The target is small ribosomal subunit protein uS10 from Annandia: MNNLILRIIFKSFNFNLIYNEMIKIIEIVYLNGSNIRGPVCLPTKIEKFTLLTSPHTHKDSRDQYEIRTYKRFIDIIEPNEKIIESLMHIDLIAGVDINISVH

The starting binder is a nanobody, numbered sequentially along its chain: QVQLQESGGGLVQAGGSLTLSCAVSGLTRGLLADGWFRQAPGKEREFVAAIRRESGSTYYTDSVKGRFTISRDNAKNTVFLQMNSLKPEDTAVYYCAANYFEEPPVLLRSEYAKYWGQGTQVTVSS

Predicted structure:
Amino acid sequence: MNNLILRIIFKSFNFNLIYNEMIKIIEIVYLNGSNIRGPVCLPTKIEKFTLLTSPHTHKDSRDQYEIRTYKRFIDIIEPNEKIIESLMHIDLIAGVDINISVH
Amino acid sequence: QVQLQESGGGLVQAGGSLTLSCAVSGLTRGLLADGWFRQAPGKEREFVAAIRRESGSTYYTDSVKGRFTISRDNAKNTVFLQMNSLKPEDTAVYYCAANYFEEPPVLLRSEYAKYWGQGTQVTVSS
Repeated sequence: MNNLILRIIFKSFNFNLIYNEMIKIIEIVYLNGSNIRGPVCLPTKIEKFTLLTSPHTHKDSRDQYEIRTYKRFIDIIEPNEKIIESLMHIDLIAGVDINISVH
Repeated sequence: QVQLQESGGGLVQAGGSLTLSCAVSGLTRGLLADGWFRQAPGKEREFVAAIRRESGSTYYTDSVKGRFTISRDNAKNTVFLQMNSLKPEDTAVYYCAANYFEEPPVLLRSEYAKYWGQGTQVTVSS
């Protein structure tokens, strides 16, 4: 597997959970002698919606809400067997969606 | 696996100057930013200055803009804080920090810095 790049994409509604997960993986990669490109900040997905808050008032009396999905990725450059094994043993964390792709 | 060692603190009169240094050693690959924070007695650690390693972009808290300058010697893995026109309210323990992240919201917050030095005392007398 020459010139392998492993891209890990993190998505979450919680900004802190993404950074905590990224730190774990970054340390594993550098301790085992490989390199990382990134972290790269991807555009935040913002979903907006409006709820009417009072049935007895005019429609301008309403709340606006938004849901933010934060997205970051890192590229692991030519990961070795130790890195891949370590990634396989990482515990799943509720609230963070992790996708891994090979390039 | 990263070690940070601050130096250059001391006692100085108001209006004086000090230069703080922070030597960064160990497994430093992948670190993207360095920063300085300070903690006065009875207060929480607060952001002072940060520098991105690749771009050289700098950030300062408002109370030190125009007086403090952060810089970095990439060859020596050393970060500096030049402090001019010091005021008694600058009295604090100054900590250097290193970070895998370079985004401005992360650079300004102490909870996202991974590696810290032990701190150096700066005392500014009136």

None of these binders has been made or tested, so all structures and effects on binding are predictions.

In the first round, the binder substitutions p.Leu108Arg and p.Tyr112Phe, both in CDR3, appear beneficial to predicted binding. Phe112 keeps the tyrosine's contacts with target Phe15, Asn16 and Tyr19 but loses its hydrogen bond to Asn16, which now bonds to binder Arg109. Position 108 has no steady target contact before or after. The hydroxyl at 112 thus seems dispensable, though neither substitution can be credited alone. Both enter the running best.

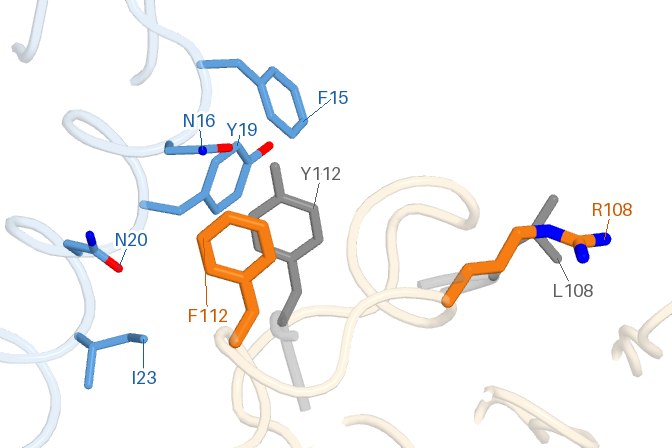
Substitutions p.Tyr112Phe and p.Leu108Arg (old side chains gray, new ones orange) are shown with target Phe15, Asn16, Tyr19, Asn20 and Ile23 (blue). These views use one predicted model apiece and draw its polar contacts as dashes; the text counts only contacts that most of the models share.

With p.Asn99Asp in CDR3, the modelled association with the target seems to improve. Asn99 has no lasting contact, whereas Asp99 lies against target Tyr19 and hydrogen-bonds to it, as binder Glu103 ceases to do so. A carboxylate is a strong acceptor for a phenolic hydroxyl, which may explain the gain, although nearby contacts also shift. Asp99 is carried forward.

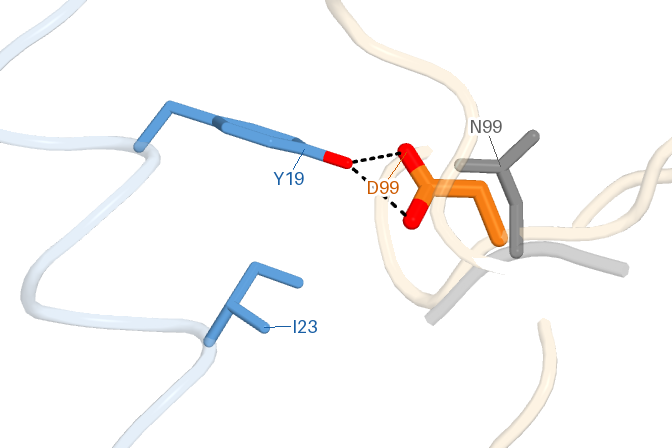
Substitution p.Asn99Asp is shown with target Tyr19 and Ile23.

The binder with p.Glu103Val in CDR3 is predicted to underperform the running best by a wide margin. Glu103 forms a salt bridge with Arg72 on a target strand, which a short, uncharged valine cannot do. The variant has no reliable placement on the target, suggesting that this charge pair helps anchor the loop.

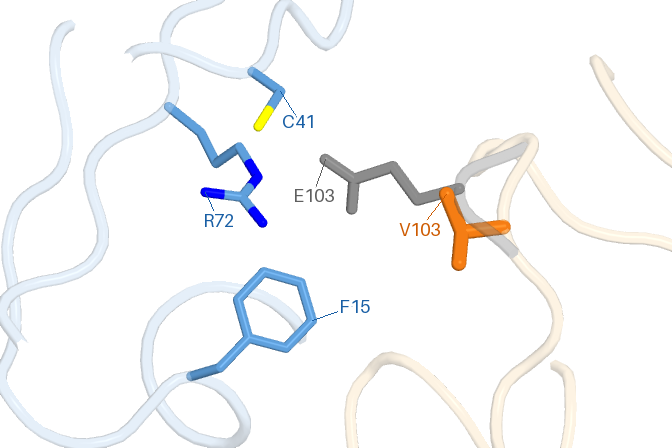
Substitution p.Glu103Val, laid onto the earlier design's pose, is shown with target Phe15, Cys41 and Arg72.

Our model suggests that p.Gly30Trp in CDR1 greatly hinders recognition of the target. Binder Gly30 only grazes target Tyr30, and with tryptophan the binding mode becomes uncertain. The indole may find no room, or the loop may need a backbone conformation that favors glycine.

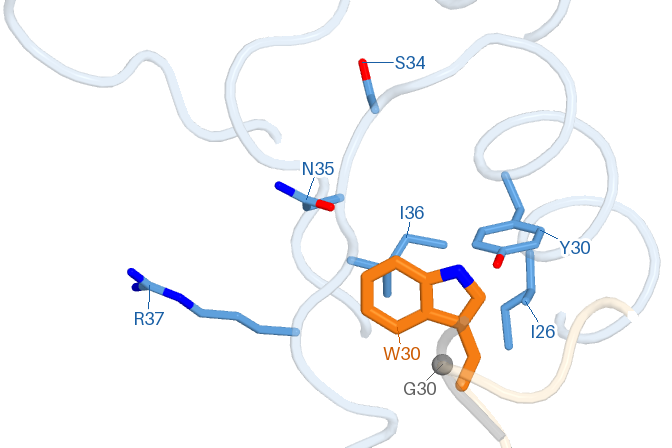
Substitution p.Gly30Trp is shown with target Ile26, Tyr30 and Ser34 through Arg37.

With p.Tyr100His and p.Lys114Phe in CDR3, the binder likely ranks far below the running best in predicted binding. Tyr100 covers Ile23, Ile26, Glu27 and Tyr30 along a target helix, while Lys114 touches Ile23 and forms a salt bridge with Glu27. The variant cannot be placed with confidence. Histidine offers less nonpolar surface and phenylalanine no charge, so either could be responsible.

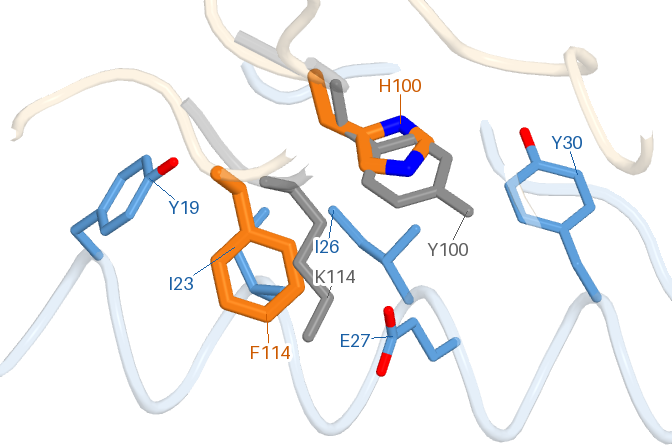
Substitutions p.Tyr100His and p.Lys114Phe are shown with target Tyr19, Ile23, Ile26, Glu27 and Tyr30.

Following p.Asp99Pro and p.Phe112Gly, the complex is predicted to be less stable. Neither new residue keeps a steady hold on the target, so the bond from Asp99 to target Tyr19 disappears along with the aromatic cover over Phe15, Asn16 and Tyr19. Binder Glu103 regains its bond to Tyr19, apparently without making up the loss.

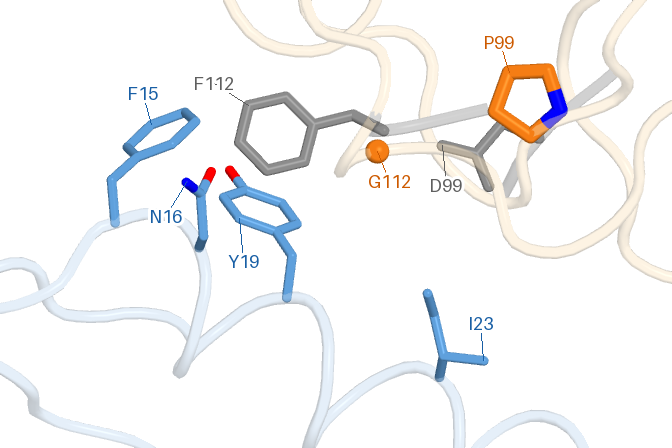
Substitutions p.Phe112Gly and p.Asp99Pro are shown with target Phe15, Asn16, Tyr19 and Ile23.

The pair p.Gly30Ser and p.Phe112Trp appears highly detrimental to predicted binding, and no dependable pose emerges. Tryptophan may be too large for the place Phe112 fills beside target Phe15 and Tyr19. Yet this is also another replacement of binder Gly30, so the cause remains open.

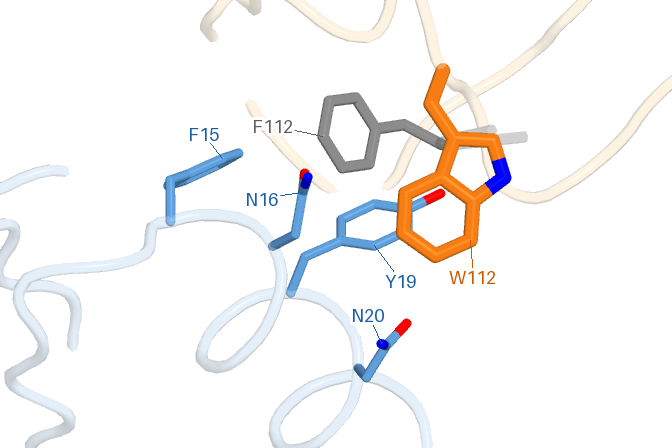
Substitution p.Phe112Trp is shown with target Phe15, Asn16, Tyr19 and Asn20.

With p.Val106Met in CDR3, the computed association seems to deteriorate. Valine touches target Phe15, and methionine reaches both Phe15 and Tyr19. The added contact does not explain the decline, though ordering a long, flexible side chain may cost more than it returns.

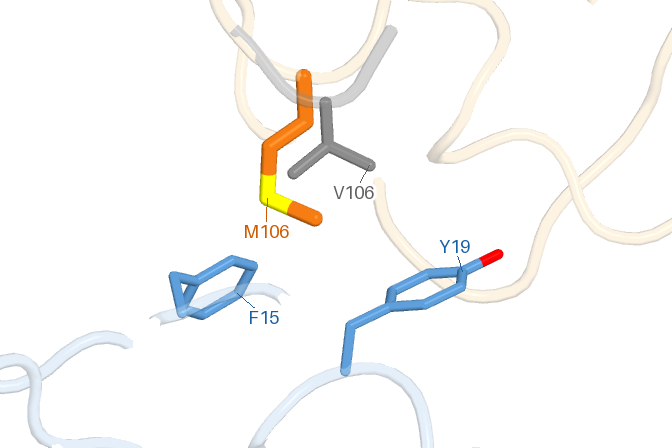
Substitution p.Val106Met is shown with target Phe15 and Tyr19.

The binder with p.Leu32Gln in CDR1 and p.Asp99Pro is expected to fall far short of the running best. Leu32 lightly brushes target Gly38 and Pro39, and the variant has no well-defined pose. Proline again removes the acceptor for target Tyr19 and constrains the backbone, but glutamine's share cannot be separated.

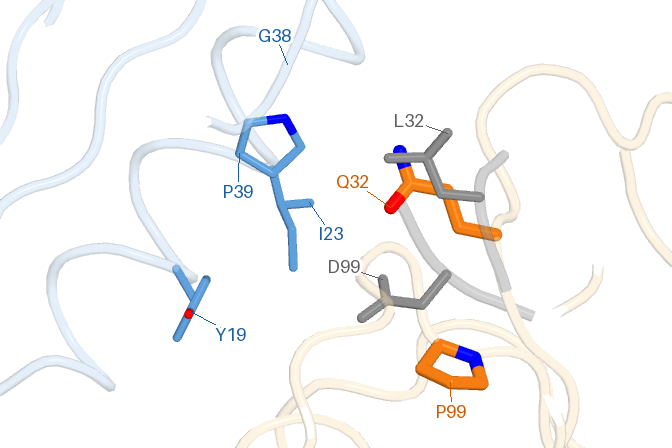
Substitutions p.Asp99Pro and p.Leu32Gln are shown with target Tyr19, Ile23, Gly38 and Pro39.

Our model suggests that p.Leu32Lys with p.Val106Leu enhances recognition of the target. Lys32 turns a marginal contact into a hydrogen bond with the backbone of Gly38 in a target loop. Leu106 still meets target Phe15 and may fit it more closely than valine, while binder Phe101 loses touch with that ring. Either substitution could supply the gain, and both are kept.

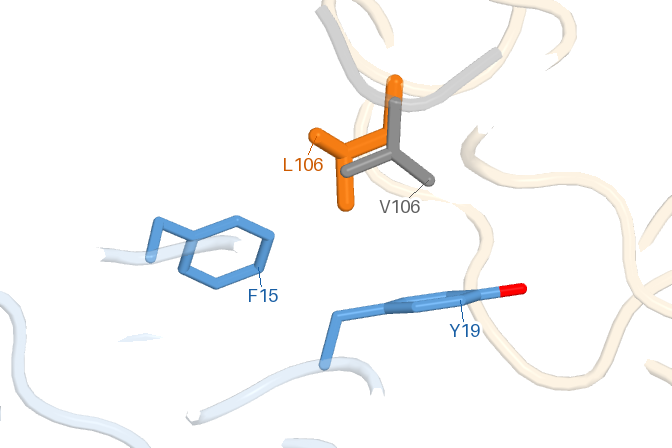
Substitution p.Val106Leu is shown with target Phe15 and Tyr19.

With p.Ala113Met in CDR3, the binder likely ranks above the running best in predicted binding. Both residues only skim target Tyr19, so direct contact does not account for the improvement. Binder Phe112 recovers a backbone hydrogen bond to Tyr19 lost in the previous round, hinting at an effect on loop shape, while binder Gln1 leaves target Leu31. Met113 joins the running best.

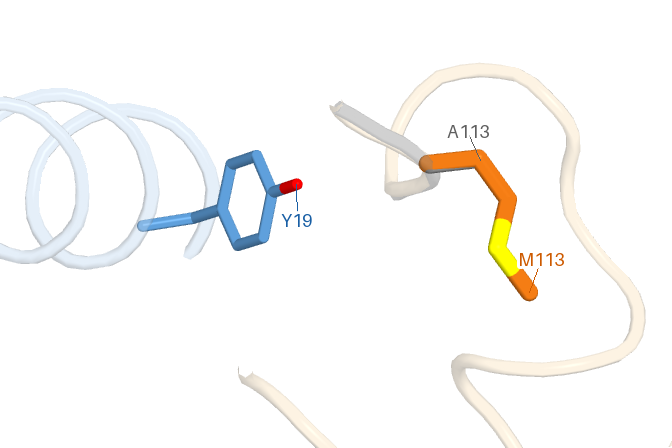
Substitution p.Ala113Met is shown with target Tyr19.

Following p.Asp99Ile, the modelled complex is much less stable. Isoleucine cannot hydrogen-bond through its side chain and makes no steady target contact. Binder Tyr100 also parts from target Tyr30, and binder Phe112 from target Asn16. This lone substitution suggests that Asp99 both engages target Tyr19 and helps position the loop.

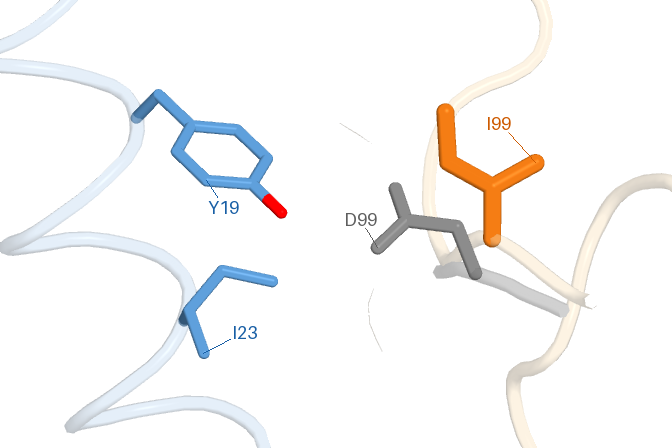
Substitution p.Asp99Ile is shown with target Tyr19 and Ile23.

Together, p.Glu103Asp and p.Leu106Arg appear strongly detrimental to computed binding. Glu103 contacts target Cys41 and pairs with Arg72, whereas the shorter aspartate scarcely reaches Arg72. Arg106 still touches target Phe15 but brings a positive charge close to Arg72. The lost attraction and the new repulsion probably both contribute.

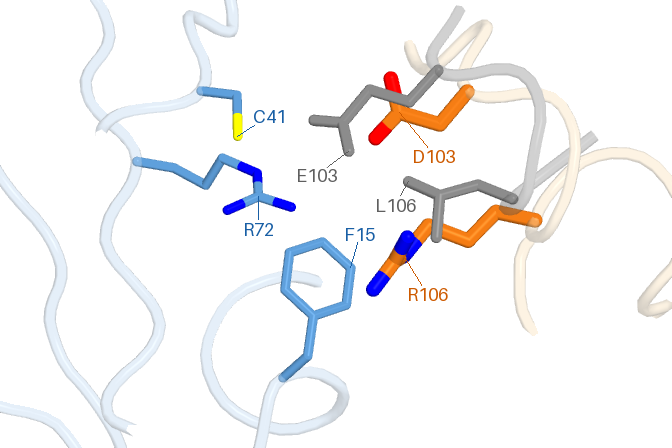
Substitutions p.Glu103Asp and p.Leu106Arg are shown with target Phe15, Cys41 and Arg72.

With p.Arg29Asn in CDR1 and p.Asp99Ser, the predicted association seems to deteriorate sharply. Arg29 rests on target Tyr30 and hydrogen-bonds to Asn35 and to the backbone of Tyr30 and Ser34. Asparagine probably cannot span these partners, and serine lacks the carboxylate that engages target Tyr19. With both altered, the binder's position is unresolved.

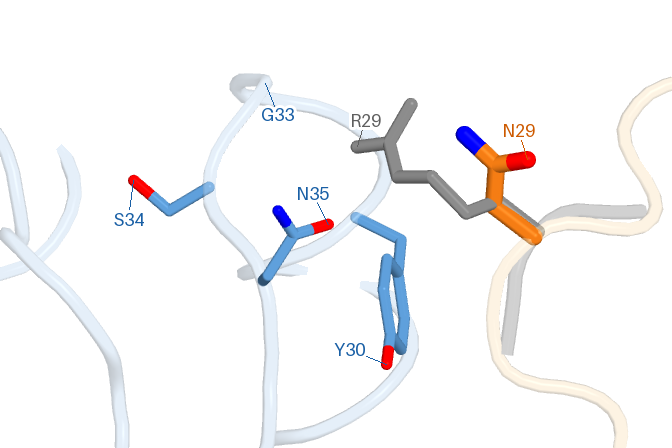
Substitution p.Arg29Asn is shown with target Tyr30, Gly33, Ser34 and Asn35.

The binder with p.Asp99Glu and p.Leu106Arg is predicted to trail the running best badly, and its pose is uncertain. Glutamate keeps the charge but may overshoot target Tyr19. Because Arg106 could again repel target Arg72, this round does not establish whether the longer acid is tolerated.

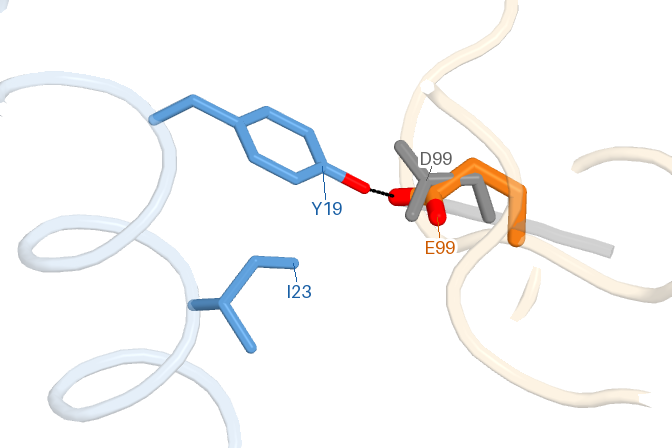
Substitution p.Asp99Glu is shown with target Tyr19 and Ile23.

Our model suggests that p.Arg29Ser with p.Tyr100Trp hinders recognition of the target. Ser29 gives up the arginine's hydrogen bonds and makes only faint contact with target Tyr30 and Asn35. Trp100 retains target Ile23, Ile26 and Tyr30 but loses Glu27. A larger ring seems to fit here, though its own effect is unknown.

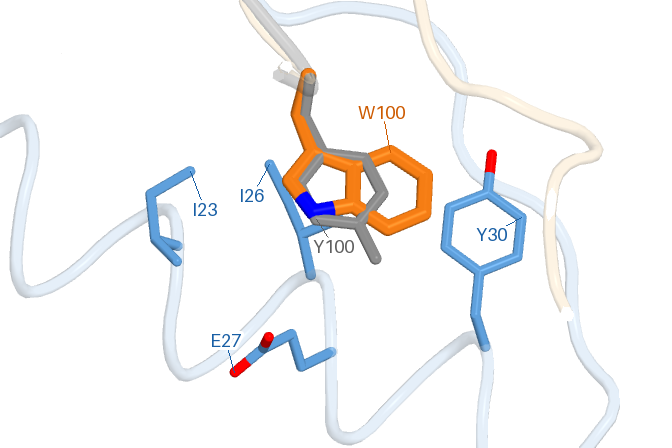
Substitution p.Tyr100Trp is shown with target Ile23, Ile26, Glu27 and Tyr30.

With p.Lys32Val and p.Leu106Val, the binder likely ranks well below the running best in predicted binding. Lys32, which by now lies against target Pro39, gives way to a valine with no steady contact. Val106 still touches target Phe15, as it did in earlier designs. This points tentatively to position 32, although valine may also fill position 106 less well.

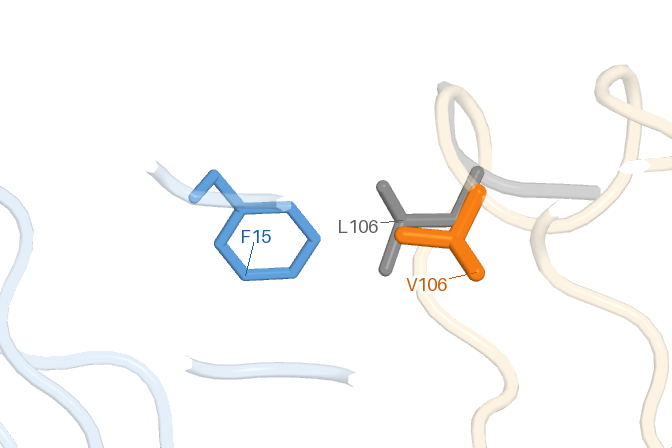
Substitution p.Leu106Val is shown with target Phe15.

Following p.Tyr100Val and p.Leu106Phe, the complex is expected to be far less stable, and no convincing binding mode is found. Valine is probably too small to cover the target helix from Ile23 to Tyr30, and a rigid ring at 106 may crowd target Phe15. Their effects cannot be told apart.

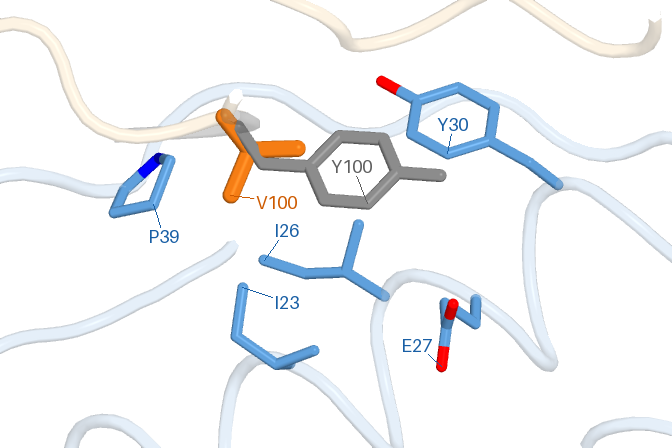
Substitution p.Tyr100Val, laid onto the earlier design's pose, is shown with target Ile23, Ile26, Glu27, Tyr30 and Pro39.

The best design overall carries p.Leu32Lys, p.Asn99Asp, p.Val106Leu, p.Leu108Arg, p.Tyr112Phe and p.Ala113Met. It has a confidently modelled interface and is predicted to bind far better than the starting nanobody: QVQLQESGGGLVQAGGSLTLSCAVSGLTRGLKADGWFRQAPGKEREFVAAIRRESGSTYYTDSVKGRFTISRDNAKNTVFLQMNSLKPEDTAVYYCAADYFEEPPLLRRSEFMKYWGQGTQVTVSS

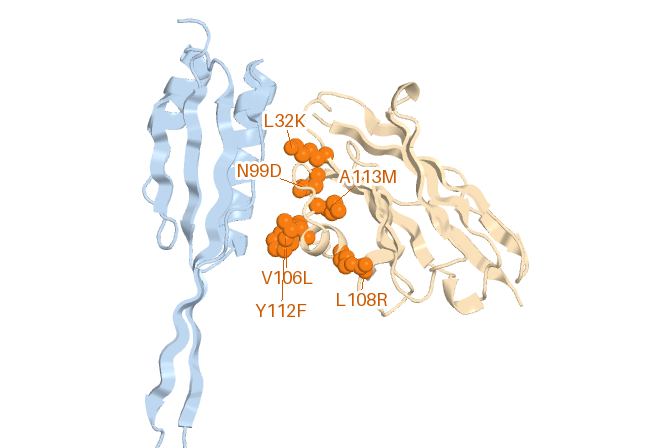
The final complex is shown with the target in pale blue, the binder in pale orange and the side chains that differ from the start as orange spheres.

For this target, the predictions favor a CDR3 that covers the helical surface from Phe15 to Tyr30 with aromatic and aliphatic side chains. Binder Tyr100 spans target Ile23 to Tyr30, binder Phe101 meets target Tyr19, Met22, Ile23 and Pro39, and binder Leu106 and Phe112 share target Phe15. Met113 helps, perhaps indirectly.

Around this core, they favor well-placed polar groups. The best supported are binder Asp99 for target Tyr19 and binder Glu103 for target Arg72, while binder Lys114 and Tyr115 engage target Glu27. In CDR1, the long side chains of Arg29 and Lys32 reach target Tyr30 to Asn35 and Pro39, respectively.

Single substitutions argue against hydrophobic replacements at binder positions 99 and 103, tryptophan at 30 and methionine at 106. Paired substitutions, with less certainty, argue against shortening binder residues 29, 32, 100 or 103, removing the ring at 112, or placing a positive charge at 106 beside target Arg72.